User: The target is the T6SS transcription factor RovC-like DNA binding domain-containing protein from Alphaproteobacteria.

Target sequence: MAKPQFLDEPPQDQQLTSYDREHMALYLRLLDAHRDGADWREAVQILFKLDPAVDPERCRKVHDAHLARAQWMTEHGYRELLGRDRPG

Starting antibody Fv, numbered sequentially along its heavy (H:) and light (L:) chains: VH: QVQLVQSGAEVKKPGSSVKVSCKASGGIFKDYAFHWVRQAPGQGLEWMGGIIVRSGTTDYNQRFKGRVTITADESTSTAYMELSSLRSEDTAVYYCARSPNDSLEASDNLYWGQGTLVTVSS VL: DIVMTQTPLSLSVTPGQPASISCRSSQSLLYHPFLNLLHWYLQKPGQSPQLLIYFASLRASGVPDRFSGSGSGTDFTLKISRVEAEDVGVYYCMQLLQVPLTFGQGTKLEIK

Modelled complex:
């Protein structure tokens, strides 16, 4: 069985972390699921390959922490990806 | 230790078909999507189509409409691309590529096979 | 279909000098205001394409920091700060916003 490729919570920083850079597609998928109104149980099962029936408290934490970081990317983190602050 | 190993080079006559295989190792096969991309001699890369293994959903480049069939066999961890009604302009290297998630779009990286030369000559 | 246009199509560079390759898309590749769905690949002679830059600006693992990507929306640039002999090959941009996935025509980099 492969080891999980994710932490329960993304490292918190005011700048992009190496974890963020390695998980951009995951953040994208979480944002898509959130916009589409997907249930967090479905999202965590599809995106993290976790079973919410086994450990729902952990699954909720993993989901919510990563979604929060993904939302931070849309509001703040994108500036580092583009290599400068954008006017606006 | 992800590897995509493609079947060997083929020489085909016009009007026939070719089926190229792409055996995947590493990871869980049904968690991935597979693409087929070809490259004619001295030319650029052209996406032919792909398959999402878990759902069996396929999508094809309209330029190959009706001639390309992409399949996947979970029991052997192998993706296939079949191109029918071969013409001389179909001479190319055919690559399979795997996306790291089960989507044909918006992936981090495609992992590419070694390529399969298909030569169509009379 | 999203058309990807690369310039120049061929580039001859003295070792140690910089190189710059442009890629333009027929429509914006920006998705969820922070990601441009564009990758850069290098195909060395006789090899499969290898990822250099993903999401326009992120270097793939093992890629030297002399490679950098920039741009947003429809205009993208790959830069090599100092070209080395091992950098020869054909560079492709690829969009991943929608199927069919499409590539630029390629830019052949040669050593002068």
């Amino acid at each position: 069985m492969a080891k999980p490729q994710f932490l329960d919570e993304p490292p918190q920083d005011q700048q992009l972390t190496s974890y963020d850079r390695e998980h951009m597609a995951l953040y994208l998928r979480l944002l898509d699921a959130h916009r589409d109104g997907a249930d967090w149980r479905e999202a965590v099962q599809i995106l993290f390959k976790l079973d919410p029936a086994v450990d729902p408290e952990r699954c909720r934490k993993v989901h919510d922490a990563h979604l929060a970081r993904a939302q931070w990317m849309t509001e703040h983190g994108y500036r580092e990806l583009l290599g400068r602050d954008r006017p606006g | 230790q992800v590897q995509l190993v493609q079947s060997g080079a083929e020489v085909k006559k016009p009007g026939s078909s070719v089926k190229v295989s792409c055996k995947a190792s590493g990871g869980i096969f049904k968690d991935y999507a597979f693409h087929w991309v070809r490259q004619a001699p001295g030319q650029g890369l052209e996406w032919m189509g792909g398959i999402i293994v878990r759902s069996g959903t396929t999508d094809y480049n309209q330029r190959f409409k009706g001639r390309v069939t992409i399949t996947a066999d979970e029991s052997t961890s192998t993706a296939y691309m079949e191109l029918s009604s071969l013409r001389s302009e179909d001479t190319a290297v055919y690559y399979c590529a795997r996306s790291p998630n089960d989507s044909l779009e918006a992936s981090d990286n495609l992992y590419w096979g070694q390529g399969t030369l298909v030569t169509v000559s009379s | 279909d999203i058309v990807m246009t690369q310039t120049p199509l061929s580039l001859s560079v003295t070792p140690g000098q910089p190189a710059s390759i442009s890629c333009r898309s027929s429509q914006s590749l920006l998705y969820h205001p922070f990601l441009n769905l564009l990758h850069w690949y290098l195909q060395k002679p006789g090899q499969s394409p290898q990822l250099l830059i993903y999401f326009a600006s992120l270097r793939a693992s093992g890629v030297p920091d002399r490679f950098s990507g920039s741009g947003s929306g429809t205009d993208f640039t790959l830069k090599i700060s100092r070209v080395e002999a091992e950098d020869v090959g054909v560079y492709y941009c690829m969009q991943l916003l929608q199927v069919p996935l499409t590539f630029g025509q390629g830019t052949k980099l040669e050593i002068k």

Expert: Every structure and outcome here comes from computation, and none from measurement.

User: The first design carries H:p.Asp108Gly in CDR-H3, where the aspartate rests against target Ala25. Does it retain less affinity than the starting antibody?

Expert: Yes, it is predicted to retain less, and no reliable bound arrangement emerges. Glycine removes the side chain and may also loosen the loop. The starting antibody remains the working design.

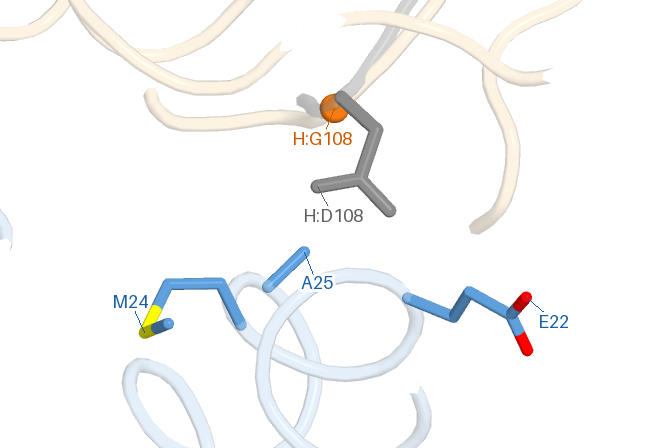
H:p.Asp108Gly is shown with the old side chain in gray, the new residue in orange, and target Glu22, Met24 and Ala25 in blue. Dashes in these pictures mark polar contacts in a single prediction; the text counts only contacts that most of the models share.

User: Explain what H:p.Asp108Tyr, at the same contact with target Ala25, does to binding.

Expert: It greatly impairs predicted binding and is dropped. The complex is too uncertain to read contacts from. Since both glycine and a large ring do worse, the position probably suits a compact polar side chain.

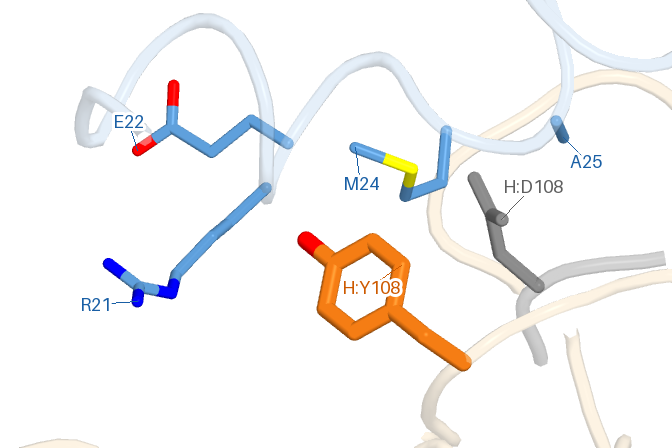
H:p.Asp108Tyr is shown with target Arg21, Glu22, Met24 and Ala25.

User: In CDR-L1, L:His32 lies against target Leu28, Leu31 and Asp32, and hydrogen-bonds to that aspartate. What is the expected effect of L:p.His32Ile?

Expert: It is expected to diminish binding sharply, so histidine stays. The antibody cannot be placed with confidence. Isoleucine's side chain cannot hydrogen-bond, and its branched shape may fit poorly where a flat ring sits.

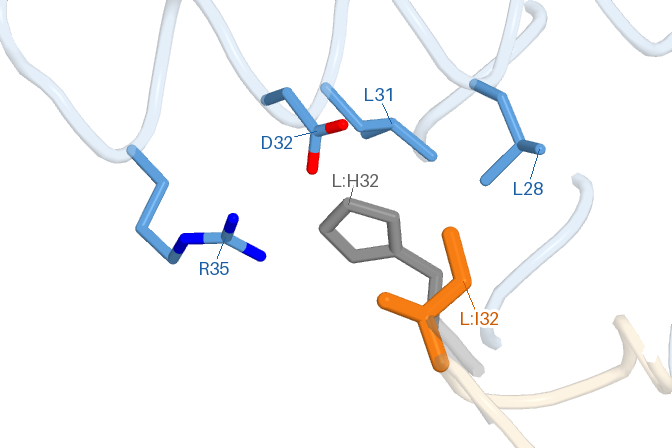
L:p.His32Ile is shown with target Leu28, Leu31, Asp32 and Arg35.

User: L:Ser57 in CDR-L2 hydrogen-bonds to the backbone of target Leu81. Is L:p.Ser57Met harmful or helpful?

Expert: Neither, the predictions suggest. Methionine trades the hydrogen bond for packing against target Leu81, Leu82 and Gly83, while L:Phe34 loses contact with target Met24. The gains and losses may cancel, and serine is kept.

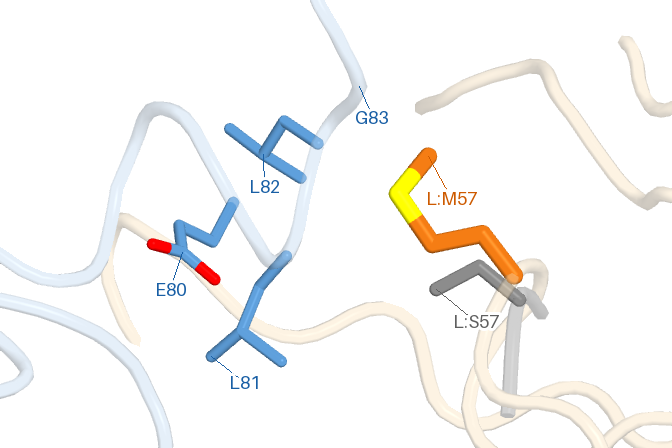
L:p.Ser57Met is shown with target Glu80, Leu81, Leu82 and Gly83.

User: How is the thermodynamic favourability of binding affected by L:p.His32Asn, which replaces the ring bonded to target Asp32 with an amide?

Expert: It is predicted to go down, with no dependable picture of the complex. Asparagine can form hydrogen bonds, so polarity alone seems insufficient without the ring's packing surface. The working design is unchanged.

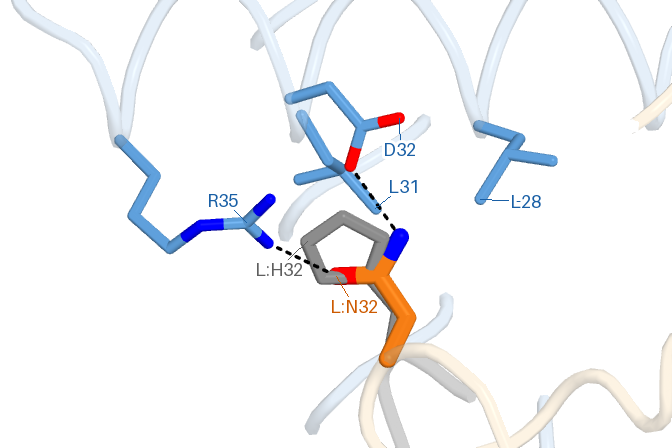
L:p.His32Asn appears alongside target Leu28, Leu31, Asp32 and Arg35.

User: L:Leu35 in CDR-L1 sits against target Met24 and Leu28. Does the L:p.Leu35Phe design retain less affinity than the working design?

Expert: No, its predicted affinity is about the same. Phenylalanine keeps those contacts and reaches target Tyr27 and Leu31, but neighbouring L:Phe34 loses its own contact with that leucine. Packing seems merely redistributed, and the mutation is not carried forward.

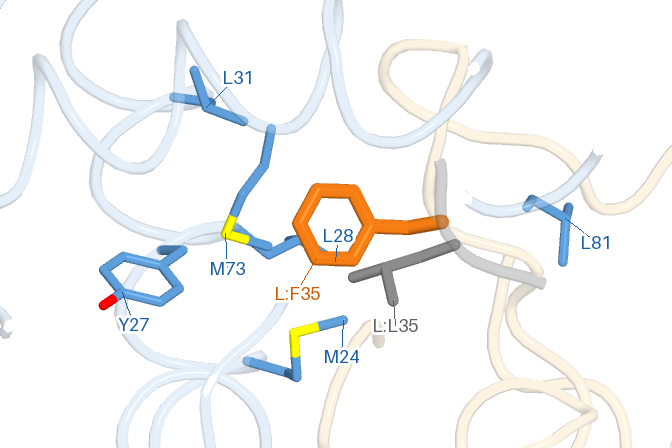
L:p.Leu35Phe is shown with target residues including Met24, Tyr27, Leu28 and Leu31.

User: Explain what L:p.His32Val does to binding, given the histidine's contacts with target Leu28, Leu31 and Asp32.

Expert: It impairs modelled binding and is set aside. No trustworthy contacts are available, but valine, like isoleucine, offers neither a ring nor a polar group, which may account for the loss.

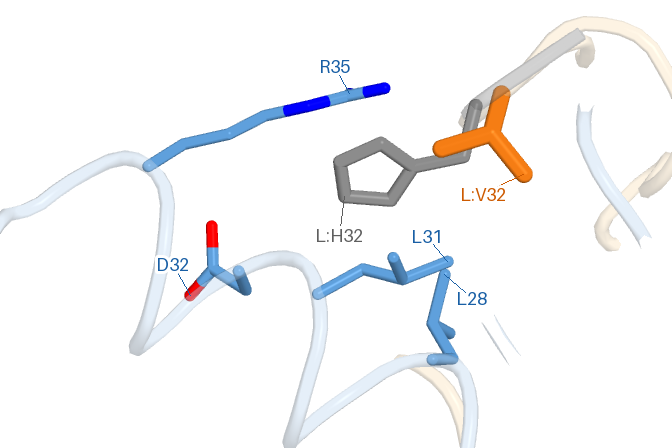
L:p.His32Val is drawn with target Leu28, Leu31, Asp32 and Arg35.

User: L:Pro33 in CDR-L1 only grazes target Thr74 and Tyr78. What is the expected effect of L:p.Pro33Gly?

Expert: It is expected to enhance binding, and it joins the working design. Glycine itself just brushes target Tyr78 and Leu82. Elsewhere, L:Phe34 exchanges target Met24 for Leu28, L:Leu35 reaches target Leu81, and framework residue L:Tyr54 settles against target Arg21. Removing proline's backbone constraint may let the surrounding side chains seat better.

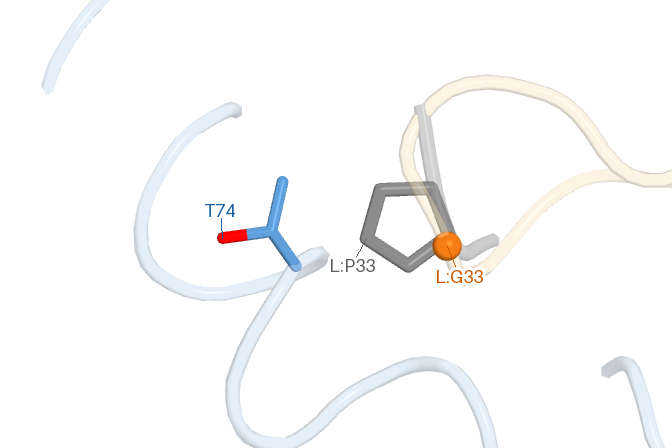
L:p.Pro33Gly is shown with target Thr74.

User: L:Phe55 in CDR-L2 leans on target Met24. Is L:p.Phe55Ile harmful or helpful?

Expert: Harmful, according to the predictions, so phenylalanine stays. The binding geometry is uncertain. Aromatic rings often pair well with methionine, and isoleucine may be unable to reproduce that fit despite being hydrophobic.

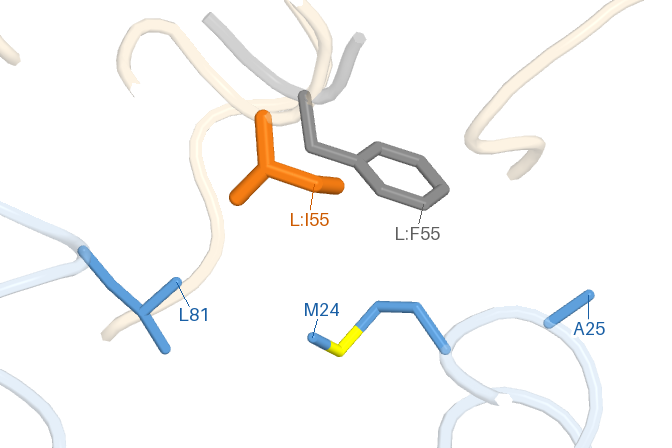
L:p.Phe55Ile is shown with target Met24, Ala25 and Leu81.

User: L:Tyr31 in CDR-L1 contacts target Leu28 and hydrogen-bonds to target Asp32. How does L:p.Tyr31Arg affect the thermodynamic favourability of binding?

Expert: It goes up greatly in the predictions, and the working design takes this mutation alongside L:p.Pro33Gly. Arginine still lies against target Leu28 and now forms a salt bridge with target Asp32. Packing also appears between H:Arg54 and target Lys49, L:Leu37 and target Leu28, and L:Phe55 and target Ala25. The likely advantage is that arginine's long stem preserves the nonpolar contact while its tip pairs with the negative charge on the helix.

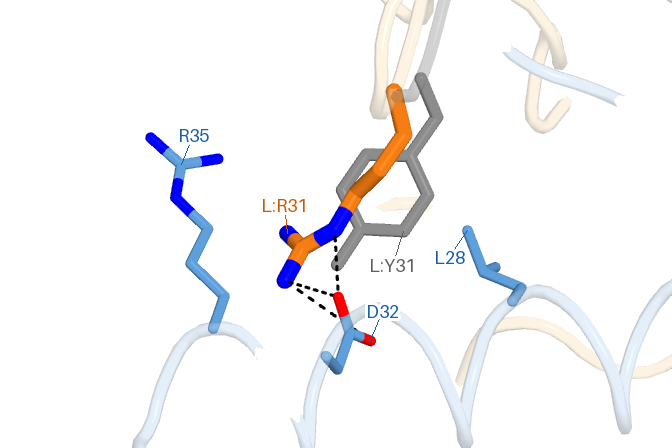
L:p.Tyr31Arg is shown with target Leu28, Asp32 and Arg35.

User: L:His32 now touches target Leu28, Leu31 and Arg35, and still hydrogen-bonds to target Asp32. Does the L:p.His32Tyr design retain less affinity?

Expert: No, it is computed to retain about the same, and it is not adopted. Tyrosine packs against target Leu28, Leu31 and Asp32, hydrogen-bonding to that aspartate and to the backbone of the latter two residues. H:Ala106 gains contact with target Leu28, but H:Asp108 loses its packing and backbone hydrogen bond at target Ala25, and L:Leu35 loses target Leu81. Taken with isoleucine, asparagine and valine, this suggests that the position favours a ring able to hydrogen-bond.

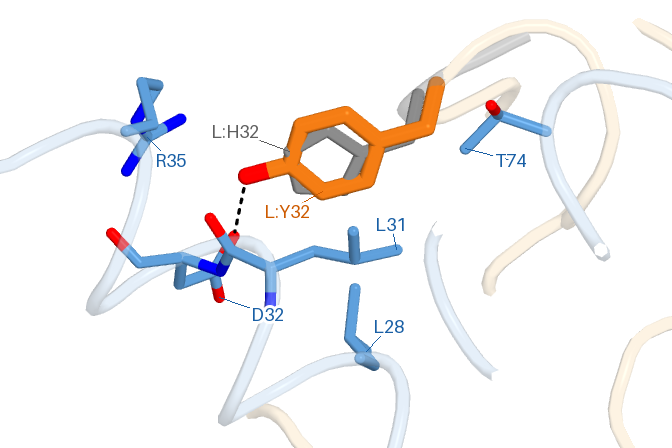
L:p.His32Tyr is shown with target Leu28, Leu31, Asp32, Arg35 and Thr74.

User: H:Pro100 in CDR-H3 has no consistent contact with the target. Explain what H:p.Pro100Glu does to binding.

Expert: It enhances predicted binding and becomes part of the working design. Glutamate makes no lasting target contact either, and L:Leu35 loses its packing against target Leu81, so the contacts do not explain the gain. An effect on loop shape or overall charge is possible.

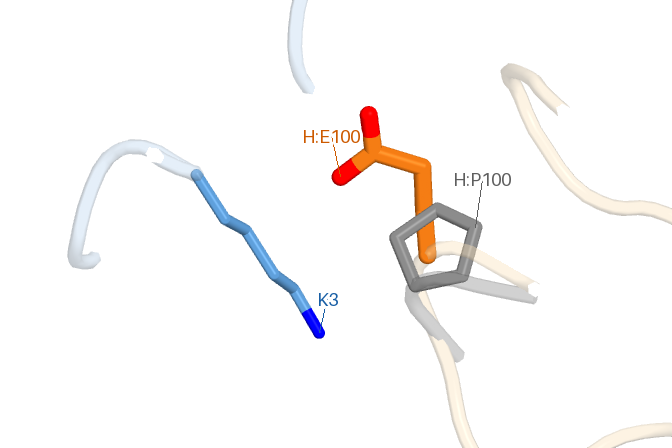
H:p.Pro100Glu is shown with target Lys3.

User: L:Arg31 touches target Leu28 and pairs with target Asp32, while lying near the positive charge of target Arg35. What is the expected effect of L:p.Arg31Asn?

Expert: It is expected to diminish binding, so arginine remains. Asparagine keeps the contact with target Leu28 but gives up the salt bridge, and L:Phe34 slips off that same leucine. The charge pair apparently outweighs any repulsion from target Arg35.

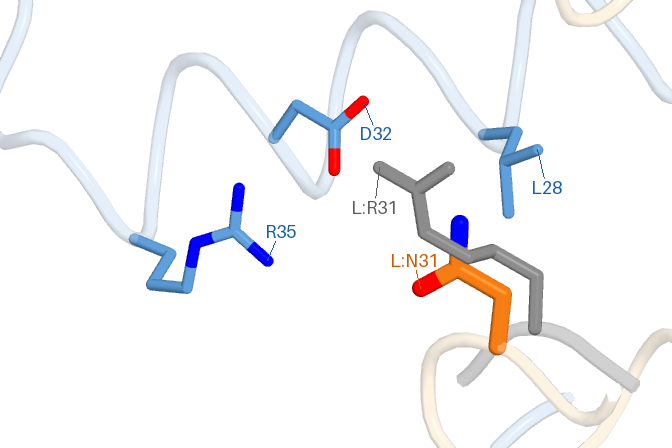
L:p.Arg31Asn is drawn with target Leu28, Asp32 and Arg35.

User: H:Arg54 in CDR-H2 sits close to target Lys49, which is also positive. Is H:p.Arg54Asp harmful or helpful?

Expert: Apparently neither, as modelled. Aspartate removes the like-charge pairing but finds no stable partner on the target. The position probably contributes little with either charge, and the working design keeps arginine.

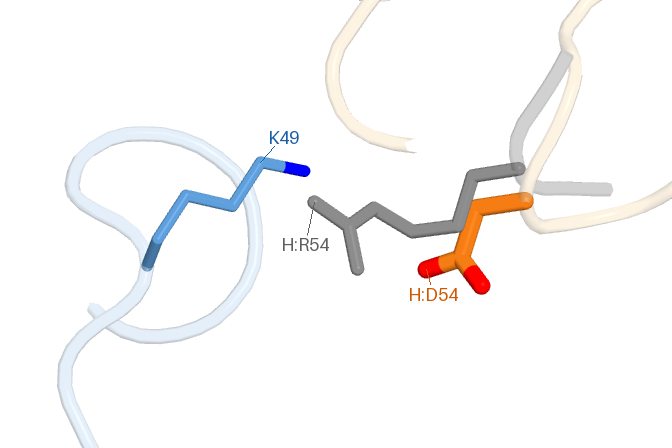
H:p.Arg54Asp is shown with target Lys49.

User: L:Leu58 in CDR-L2 nestles against target Arg21, Met24 and Leu81. How is the thermodynamic favourability of binding affected by L:p.Leu58Tyr?

Expert: It is predicted to go down, and leucine is retained. Tyrosine keeps target Arg21 and Met24 and reaches target Leu16 and Arg86, but leaves Leu81. Meanwhile, L:Phe34 loses target Leu28, Tyr78 and Leu81. The larger side chain may shift the light chain away from its hydrophobic patch.

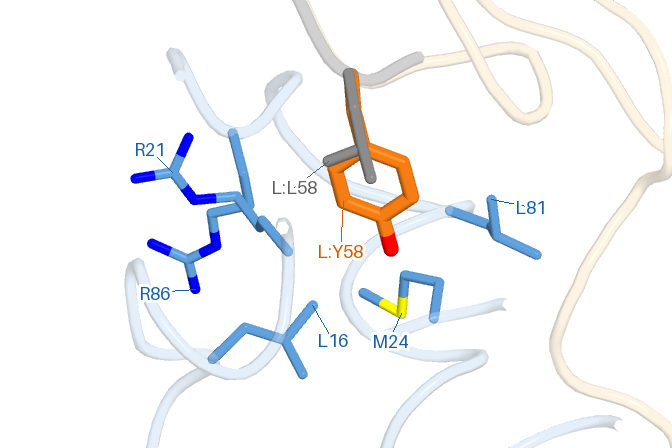
L:p.Leu58Tyr is shown with target Leu16, Arg21, Met24, Leu81 and Arg86.

User: H:Ser103 in CDR-H3 makes only slight contact with target Arg29. Does the H:p.Ser103Arg design retain less affinity?

Expert: Yes, it is predicted to retain less, so serine stays. The new arginine forms a salt bridge with target Asp32 but presses against positively charged target Arg29. H:Asp108 also loses its hydrogen bond to the backbone of target Ala25, and L:Phe34 loses target Leu28. Repulsion and these disturbances probably cost more than the salt bridge provides.

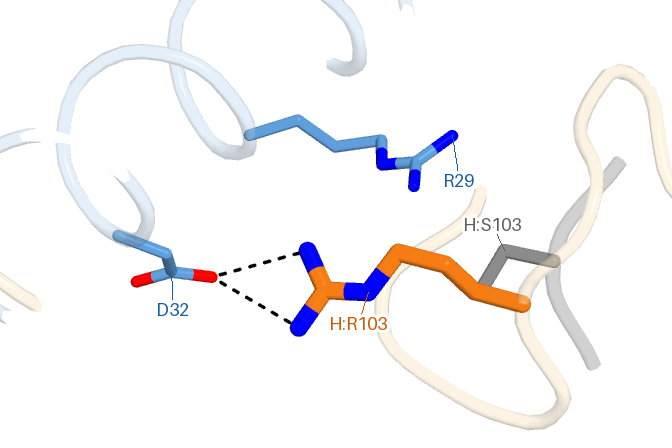
H:p.Ser103Arg is shown with target Arg29 and Asp32.

User: H:Ala106 in CDR-H3 skims target Ala25 and Leu28. Explain what H:p.Ala106Val does to binding.

Expert: It leaves predicted binding essentially unchanged and is not kept. Valine packs more fully against both residues, but that extra contact seems to add little.

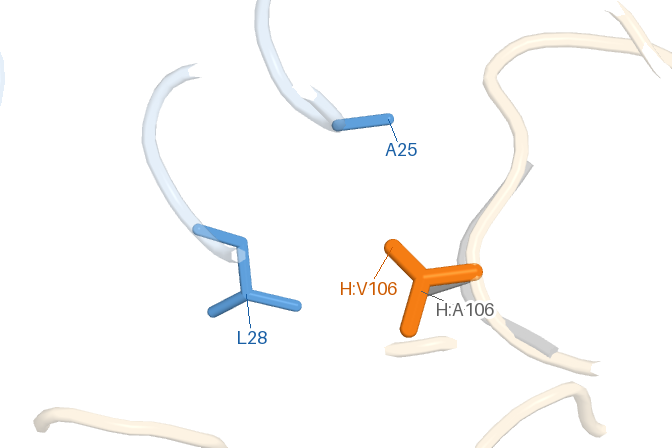
H:p.Ala106Val is shown with target Ala25 and Leu28.

User: Which design ranks best overall?

Expert: The one combining L:p.Pro33Gly, L:p.Tyr31Arg and H:p.Pro100Glu. It is predicted to bind far better than the starting antibody, and its interface is modelled with confidence.

Its sequence is: VH: QVQLVQSGAEVKKPGSSVKVSCKASGGIFKDYAFHWVRQAPGQGLEWMGGIIVRSGTTDYNQRFKGRVTITADESTSTAYMELSSLRSEDTAVYYCARSENDSLEASDNLYWGQGTLVTVSS VL: DIVMTQTPLSLSVTPGQPASISCRSSQSLLRHGFLNLLHWYLQKPGQSPQLLIYFASLRASGVPDRFSGSGSGTDFTLKISRVEAEDVGVYYCMQLLQVPLTFGQGTKLEIK

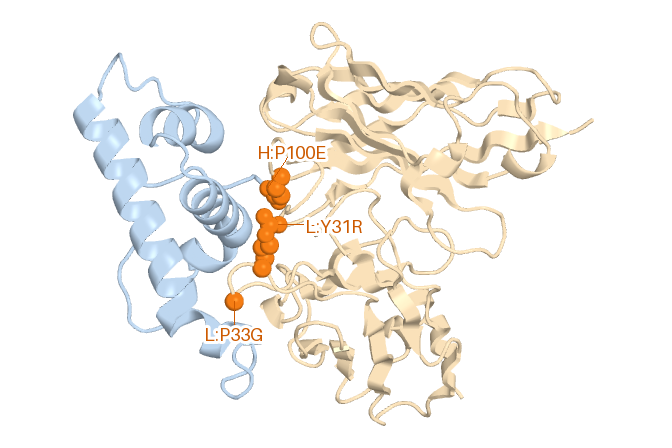
The whole final complex is shown with the target in pale blue, the binder in pale orange, and the side chains that differ from the start as orange spheres.

User: What does this target want from a binder?

Expert: The predictions favour a light chain that covers the target's hydrophobic helical surface around Met24, Leu28, Leu31 and Leu81 while supplying polar partners for target Asp32. Those partners are a long, positive side chain at L:31 and a hydrogen-bonding ring, histidine or tyrosine, at L:32. The hydrophobic cover comes from L:Phe34, L:Leu35, L:Leu37, L:Phe55 and L:Leu58, perhaps helped by a flexible glycine at L:33. L:Tyr54 and L:Ser57 add hydrogen bonds to the target backbone.

On the heavy chain, they favour aspartate at H:108, bonded to the backbone of target Ala25, and glutamate over proline at H:100, for reasons the contacts leave open. H:Asp102 forms salt bridges with target Arg29 and Lys49 in the final model, although no mutation tests it.

They disfavour isoleucine, valine or asparagine at L:32, asparagine at L:31, isoleucine at L:55, a bulky tyrosine at L:58, glycine or tyrosine at H:108, and arginine at H:103 beside target Arg29. Extra contact from a larger side chain brings no predicted benefit in these designs when it displaces contacts that other residues already make.